The target was a BolA family transcriptional regulator from Pseudomonadota.

Target sequence: MNNDKLISEVKELLSKRFNTTRIEIIDDSENHVGHSGNSGGAHLNLEIVSVDFEGLSRVERHKFIYKCLDGFIPVKIHALKVLALSPSEL

Starting antibody Fv, with heavy (H:) and light (L:) chains each numbered sequentially: VH: EVKLEESGGGLVQPGGSMKLSCATSGFDFEFFWIDWVRQSPEKGLEWVAEIRNKDGNYATYYAESVKGRFTISRDDSKRRVYLQMNTLRAEDTGIYYCTGGQSKVRIFQYWGQGTLVTVSA VL: DVVMTQTPLSLPVSLGNQASISCRSSQSLLDSKGKSYLHWYLQKPGQSPKLLIYKASIRYSGVPDRFSGSGSGTDFTLKISRVEAEDLGVYFCSQGLQRPVTFGSGTKLEIK

A model of the two together, with the target as the first chain:
């Protein structure tokens, strides 16, 4: 499964919506082919660092990220694991 | 591109009223708290008012010097914030900035260019 | 309200030299996790303020590494290791721990 275009689109969208210093996406879909069966959606691990997350709880950060990606989830992105950090937490 | 643009400033007599507007674009307005900050030669930078987003129940807060005279409001559908200023005094003279940023650490990431309010007889 | 005191009010500097600006708060700016809610802004001539450093020492996006912040609690310092012409303007400290947010009176950095 080649998700390079999807990952590029997700990174571009996140960088437009958030003032980020780092975005890393790992495609974990090969480890879940048997689990997803015939769904075909991507399994992505996202690490994102943004000043926009300063003072926000983990829940608030996830809410913002999922809202930003609502056009991709759950179809194109079947599962998304998120690590969202502020610069002060590094 | 993040943009905030203030308008509505001008010359007004003491005791008068004026309404400032802030048009915003280029960021997720519904997730941000918006503040007004003013600047004068006498007092420098001075926080004036804040309005929280929907998740913050649209709560409003005011500097003591403007409480009861100023009202901040927002229209999420238009991505605008307003500051209604009543019973204006000479000490309210200054450049008024609309600002946006992260609420819990109270930084002001985004600033407009400001609108001048002059309260003079 | 937390009073923010900046020194000096005017700082003449030669280009390429180091500049150092002090900010002192009337109350501790430490939160329960030991982080200081002290922020620095630069207002260049004819412009609105811009965020430079937050939480005492964290550079905002796009801020050159010649800017550094230090200090904790009530005493804070902003340093510019090699002043460039684009660094000229008025520097403000601000505290974000307590409402209302309060600002220092500013330090004007100017050519000697």

All structures and binding outcomes here were computed, and none was measured in an assay.

## Candidate 1

H:Q102I replaced a glutamine in CDR-H3 whose contacts were unknown, since the starting antibody could not be docked reliably. Carrying this mutation, the binder was predicted to bind better and became the current lead. H:Ile102 rested against target Phe18, Asp52 and Phe64, suggesting that the two aromatic rings welcomed a hydrophobic partner.

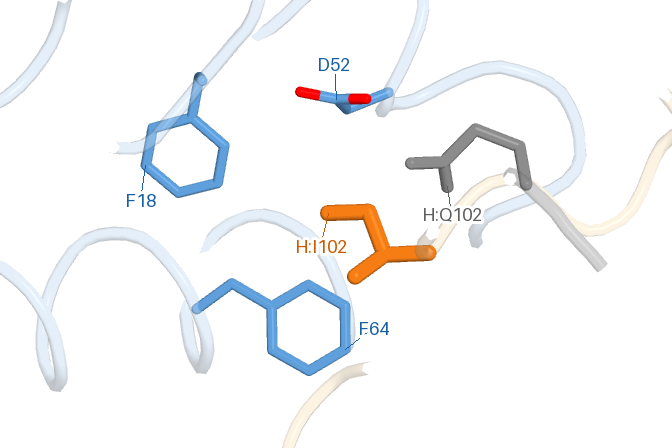
H:Q102I beside target Phe18, Asp52 and Phe64, with the old side chain gray, the new one orange and the target blue. These views use one predicted model apiece and draw its polar contacts as dashes; the discussion ignores those that don't recur across predictions.

## Candidate 2

L:K55H altered a CDR-L2 lysine that formed a salt bridge with target Glu54 and a hydrogen bond with Ser88. The variant was predicted to bind more tightly and took the lead. The histidine only grazed both residues, while L:Lys35 gained a hydrogen bond to Ser88. These contacts did not readily explain the improvement.

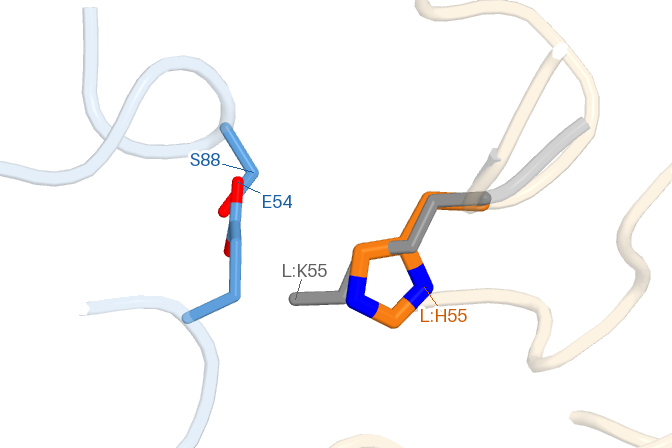
L:K55H near target Glu54 and Ser88.

## Candidate 3

H:Q109Y replaced a CDR-H3 glutamine hydrogen-bonded to target Asp52. Modelling placed it far below the current lead. No reliable pose remained, so the cause was uncertain; the larger ring may have fitted poorly in this version of the antibody.

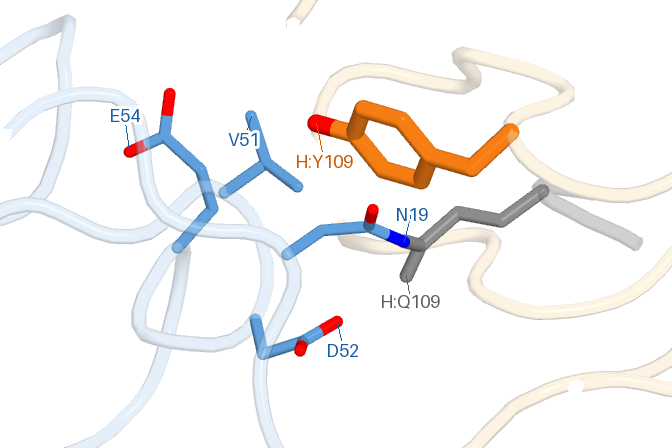
H:Q109Y with target Asn19, Val51, Asp52 and Glu54.

## Candidate 4

H:S103T added a methyl group to a CDR-H3 serine that touched target Asp52 and hydrogen-bonded to the Glu54 backbone. With it, the binder was expected to bind worse than the current lead. Threonine contacted both residues but lost the hydrogen bond, perhaps because branching misaligned its hydroxyl.

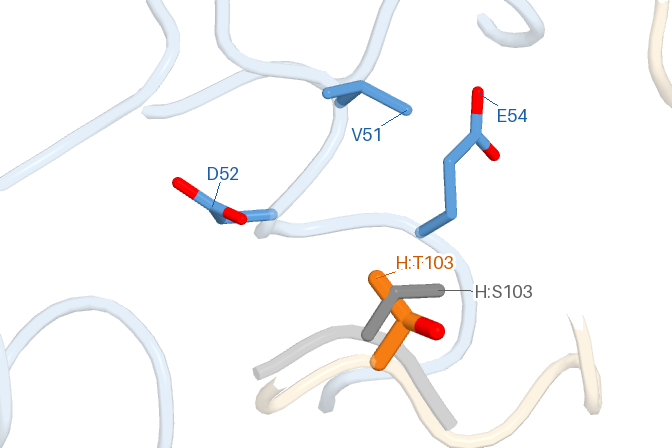
H:S103T beside target Val51, Asp52 and Glu54.

## Candidate 5

H:K104S was paired with L:S61N. In CDR-H3, H:Lys104 had bonded backbone to backbone with target Glu54, lain against Leu56 and formed a salt bridge with Glu60; in CDR-L2, L:Ser61 had hydrogen-bonded to Asn19. The variant was predicted to bind far less tightly and gave no dependable pose. Losing lysine's reach and charge was a plausible cause, though neither mutation was tested alone.

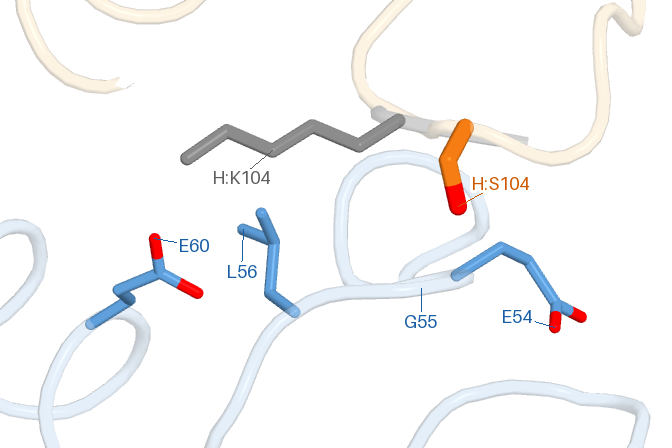
H:K104S with target Glu54, Gly55, Leu56 and Glu60.

## Candidate 6

H:D28W removed a CDR-H1 salt bridge to target Arg17, while H:Q109Y again replaced the glutamine bonded to Asp52. The prediction put the pair far below the current lead, with no settled pose. Because H:Q109Y alone had done likewise, this revealed little about the tryptophan.

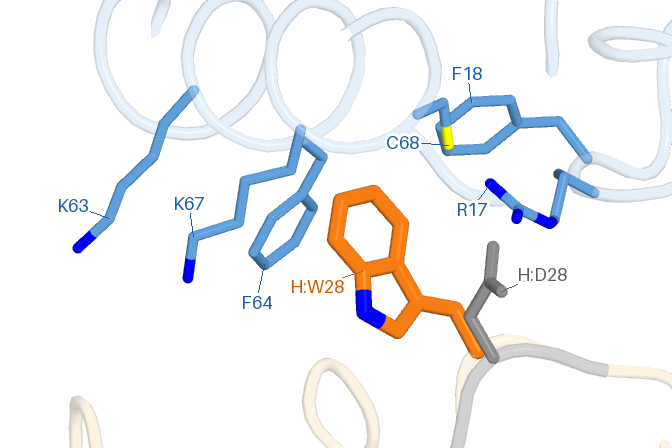
H:D28W near target Arg17, Phe18, Phe64, Lys67 and Cys68.

## Candidate 7

L:S61V removed the hydroxyl from the serine bonded to target Asn19. Carrying it, the binder was predicted to bind much like the current lead, which was retained. Valine only brushed Asn19 and Thr21, while H:Phe27 reached Arg17 and Phe18, and H:Lys104 reached Gly55. The hydrogen bond was apparently dispensable, or offset by these contacts.

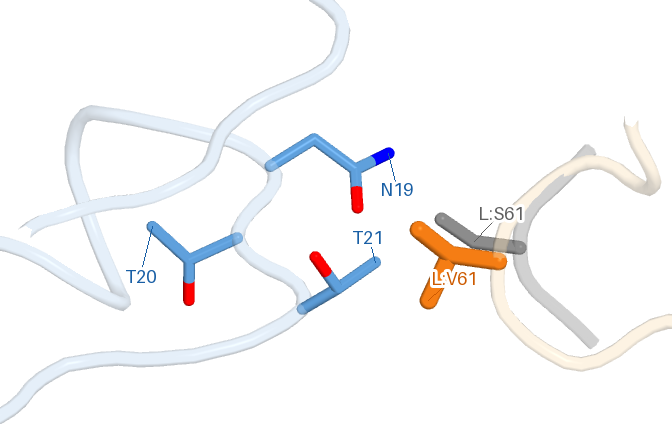
L:S61V beside target Asn19, Thr20 and Thr21.

## Candidate 8

This candidate combined H:F31Y, H:K104H, H:Q109N and H:Y110S. H:Phe31 in CDR-H1 had packed against target Phe64, Lys67 and Cys68. In CDR-H3, H:Lys104 had engaged Glu54, Leu56 and Glu60, H:Gln109 had bonded to Asp52, and H:Tyr110 had grazed Asn19. Predicted binding was far weaker, and docking became unreliable. Shortening the side chains that reached Glu60 and Asp52 may have contributed, but no single mutation could be blamed.

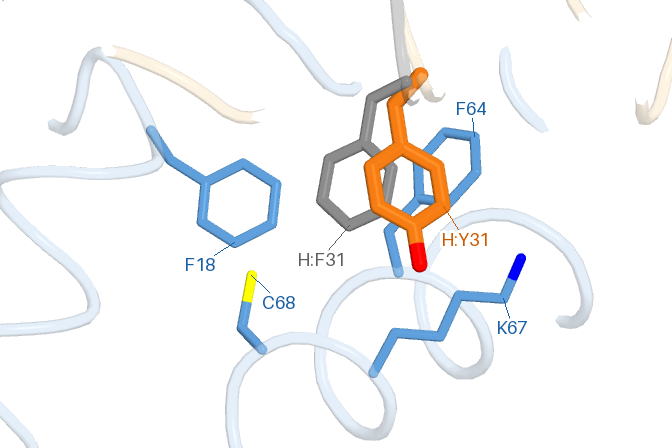
H:F31Y with target Phe18, Phe64, Lys67 and Cys68.

## Candidate 9

H:D28E lengthened the acid paired with target Arg17, and L:Y60R replaced a CDR-L2 tyrosine that bonded to Asn19 and touched Val51. Modelling ranked the pair far below the current lead and found no trustworthy pose. Glutamate preserved the charge, making loss of the tyrosine the more obvious suspect, although this was not isolated.

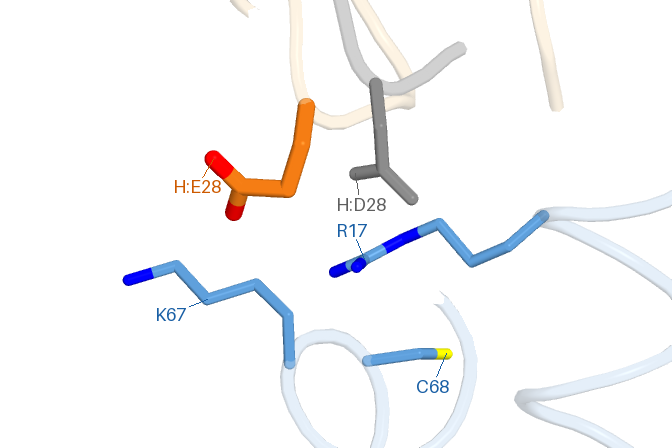
H:D28E near target Arg17, Lys67 and Cys68.

## Candidate 10

H:F27Y and H:D28W changed neighbors in CDR-H1, where the phenylalanine had no persistent contact and the aspartate paired with target Arg17. Carrying both, the binder was predicted to bind better and became the current lead.

H:Tyr27 lay against Arg17. H:Trp28 hydrogen-bonded to the Arg17 backbone and spread across Arg17, Phe18, Phe64, Lys67 and Cys68. This broad packing probably outweighed the lost salt bridge and two other lost contacts, H:Ile102 with Phe18 and H:Ser103 with Asp52, though the credit belonged to the pair.

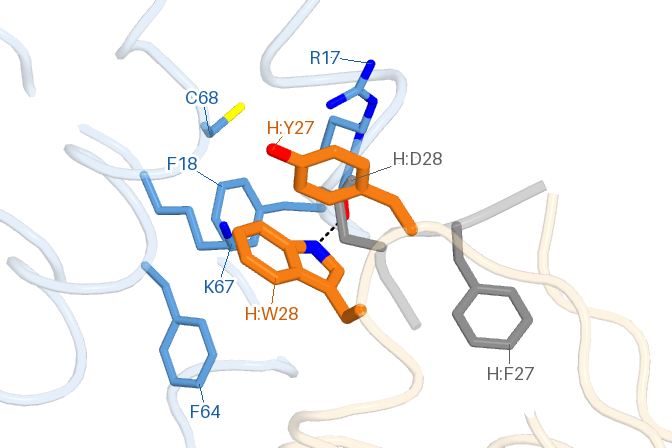
H:D28W and H:F27Y with target Arg17, Phe18, Phe64, Lys67 and Cys68.

## Candidate 11

H:W28L, H:D55E, H:I102W and H:I107L came together. Besides the broadly packed tryptophan, they replaced a CDR-H2 aspartate paired with target Lys63, the isoleucine against Asp52 and Phe64, and a CDR-H3 isoleucine grazing Val51. The variant was expected to bind far less tightly than the current lead.

H:Leu28 retained only Phe64 and Lys67. H:Glu55 kept its salt bridge but approached the like-charged Glu60. H:Trp102 added Phe18, and H:Leu107 still grazed Val51. Reduced packing at H:28 and charge repulsion may have outweighed these and other new contacts.

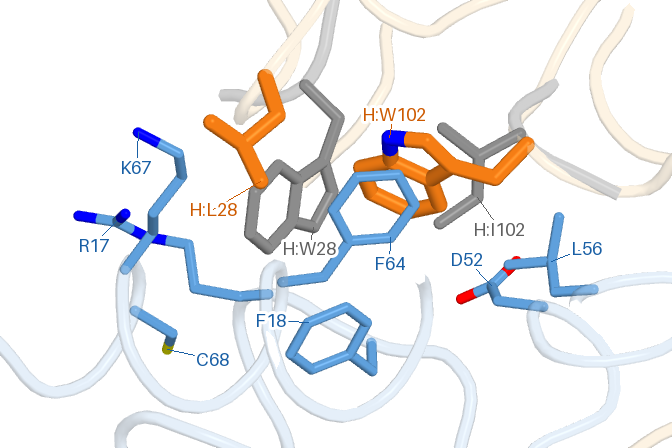
H:I102W and H:W28L among target Arg17, Phe18, Asp52, Phe64, Lys67 and Cys68.

## Candidate 12

This candidate combined H:I107L, H:Q109Y, L:H55K and L:S61K. The outgoing isoleucine had grazed target Val51, and the histidine Glu54 and Ser88; the glutamine had bonded to Asp52, and the serine to Asn19. Modelling placed it above the current lead, and all four mutations were carried forward.

H:Tyr109 kept the Asp52 hydrogen bond and packed against Val51 and Asp52, while H:Leu107 remained marginal. The restored L:Lys55 regained its bonds to Glu54 and Ser88. L:Lys61 lay along Thr20 and Thr21, bonding to the Thr20 backbone. Elsewhere, H:Tyr27 gained a hydrogen bond to Arg17 and H:Tyr110 one to Asn19, while L:Tyr60 left Val51. Given its earlier showing, H:Q109Y apparently depended on the surrounding sequence, but no one mutation could be credited.

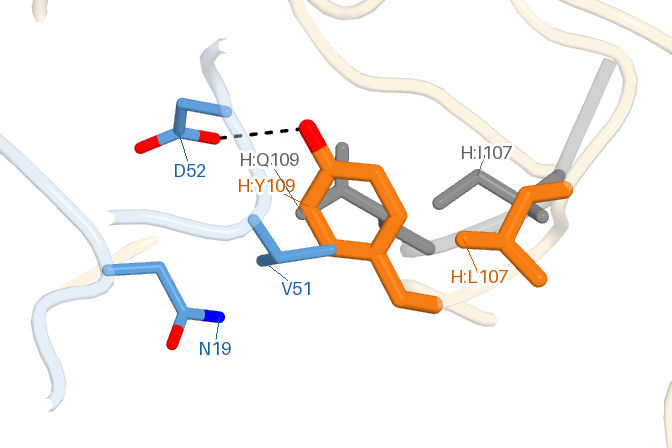
H:Q109Y and H:I107L beside target Asn19, Val51 and Asp52.

## Candidate 13

H:I102V shortened the isoleucine, by then touching target Phe18, Asp52 and Phe64, and L:Y60F removed the hydroxyl bonded to Asn19. With both, the binder was predicted to bind worse than the current lead. Valine reached only Phe64, phenylalanine traded Asn19 for Val51, and H:Lys104 lost its salt bridge to Glu60. Each small deletion seemed to sacrifice useful contacts.

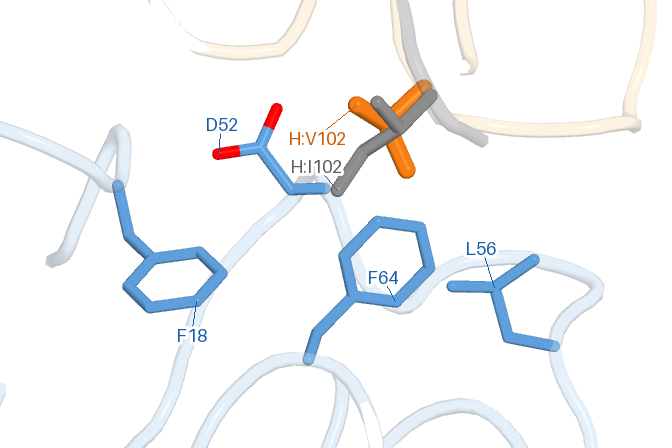
H:I102V with target Phe18, Asp52, Leu56 and Phe64.

## Candidate 14

H:Y109R and H:Y110T replaced two tyrosines, the first engaging target Val51 and Asp52, the second bonded to Asn19. The variant was computed to bind far less tightly than the current lead. Arginine kept the packing and formed a salt bridge with Asp52, and L:Tyr60 regained Val51, but threonine made no lasting contact. The new charge pair apparently could not compensate for losing both rings.

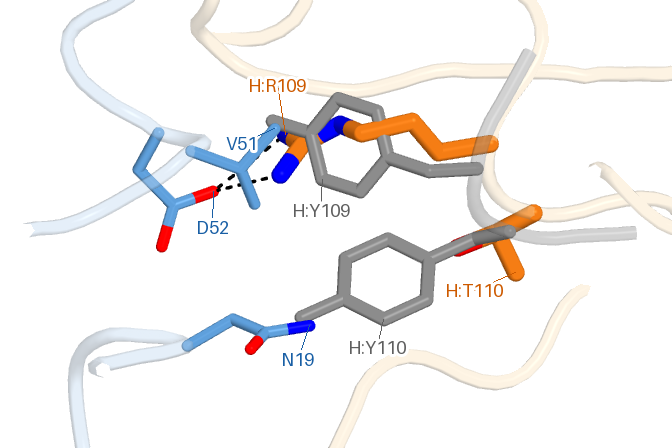
H:Y109R and H:Y110T near target Asn19, Val51 and Asp52.

## Candidate 15

This candidate combined H:K104N, H:Y109W, L:K35Y and L:Y54K. H:Lys104 had engaged target Glu54, Leu56 and Glu60, and H:Tyr109 Val51 and Asp52. L:Lys35 in CDR-L1 had bonded to the Ser88 backbone, while framework L:Tyr54 had bonded to Glu54 and packed against Val51, Glu54 and Pro87. The prediction fell far below the current lead, without a credible pose. Disturbing so many contacts was probably too costly, though individual effects could not be separated.

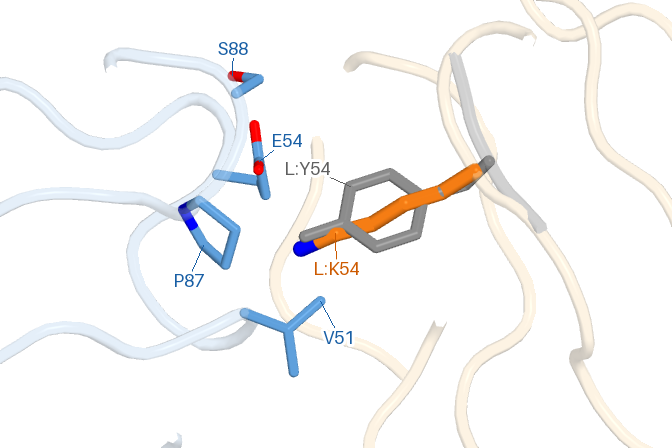
L:Y54K with target Val51, Glu54, Pro87 and Ser88.

## What the predictions favored

Candidate 12 was the best overall, with a confidently modelled interface and far better predicted binding than the start. It carried H:F27Y, H:D28W, H:Q102I, H:I107L, H:Q109Y and L:S61K.

Final sequence: VH: EVKLEESGGGLVQPGGSMKLSCATSGYWFEFFWIDWVRQSPEKGLEWVAEIRNKDGNYATYYAESVKGRFTISRDDSKRRVYLQMNTLRAEDTGIYYCTGGISKVRLFYYWGQGTLVTVSA VL: DVVMTQTPLSLPVSLGNQASISCRSSQSLLDSKGKSYLHWYLQKPGQSPKLLIYKASIRYKGVPDRFSGSGSGTDFTLKISRVEAEDLGVYFCSQGLQRPVTFGSGTKLEIK

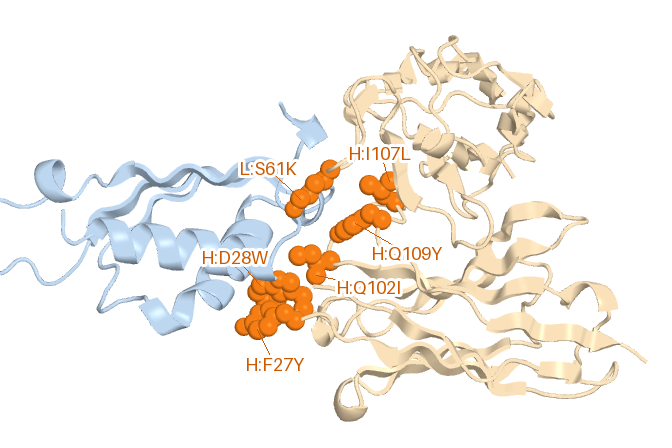
The final complex, with the target pale blue, the binder pale orange and side chains that differ from the start as orange spheres.

The predictions favored large hydrophobic side chains over the target patch formed by Arg17, Phe18 and helical Phe64, Lys67 and Cys68: tryptophan at H:28, phenylalanine at H:31 and isoleucine at H:102, flanked by tyrosine at H:27. Around Asn19, Val51, Asp52 and Glu54, they favored tyrosines, which can both pack and hydrogen-bond, at H:109, H:110, L:54 and L:60. Lysine at H:104 complemented Glu60, and serine outperformed threonine at H:103. Lysines also served at L:55 and L:61, although those positions tolerated alternatives.

Changes to avoid, mostly inferred from combined mutations, were shrinking H:Trp28 or H:Ile102, replacing H:Lys104, removing the interface tyrosines and bringing an acid close to target Glu60. A salt bridge alone did not guarantee better predicted binding, and the models generally preferred hydrogen bonds supported by broad packing.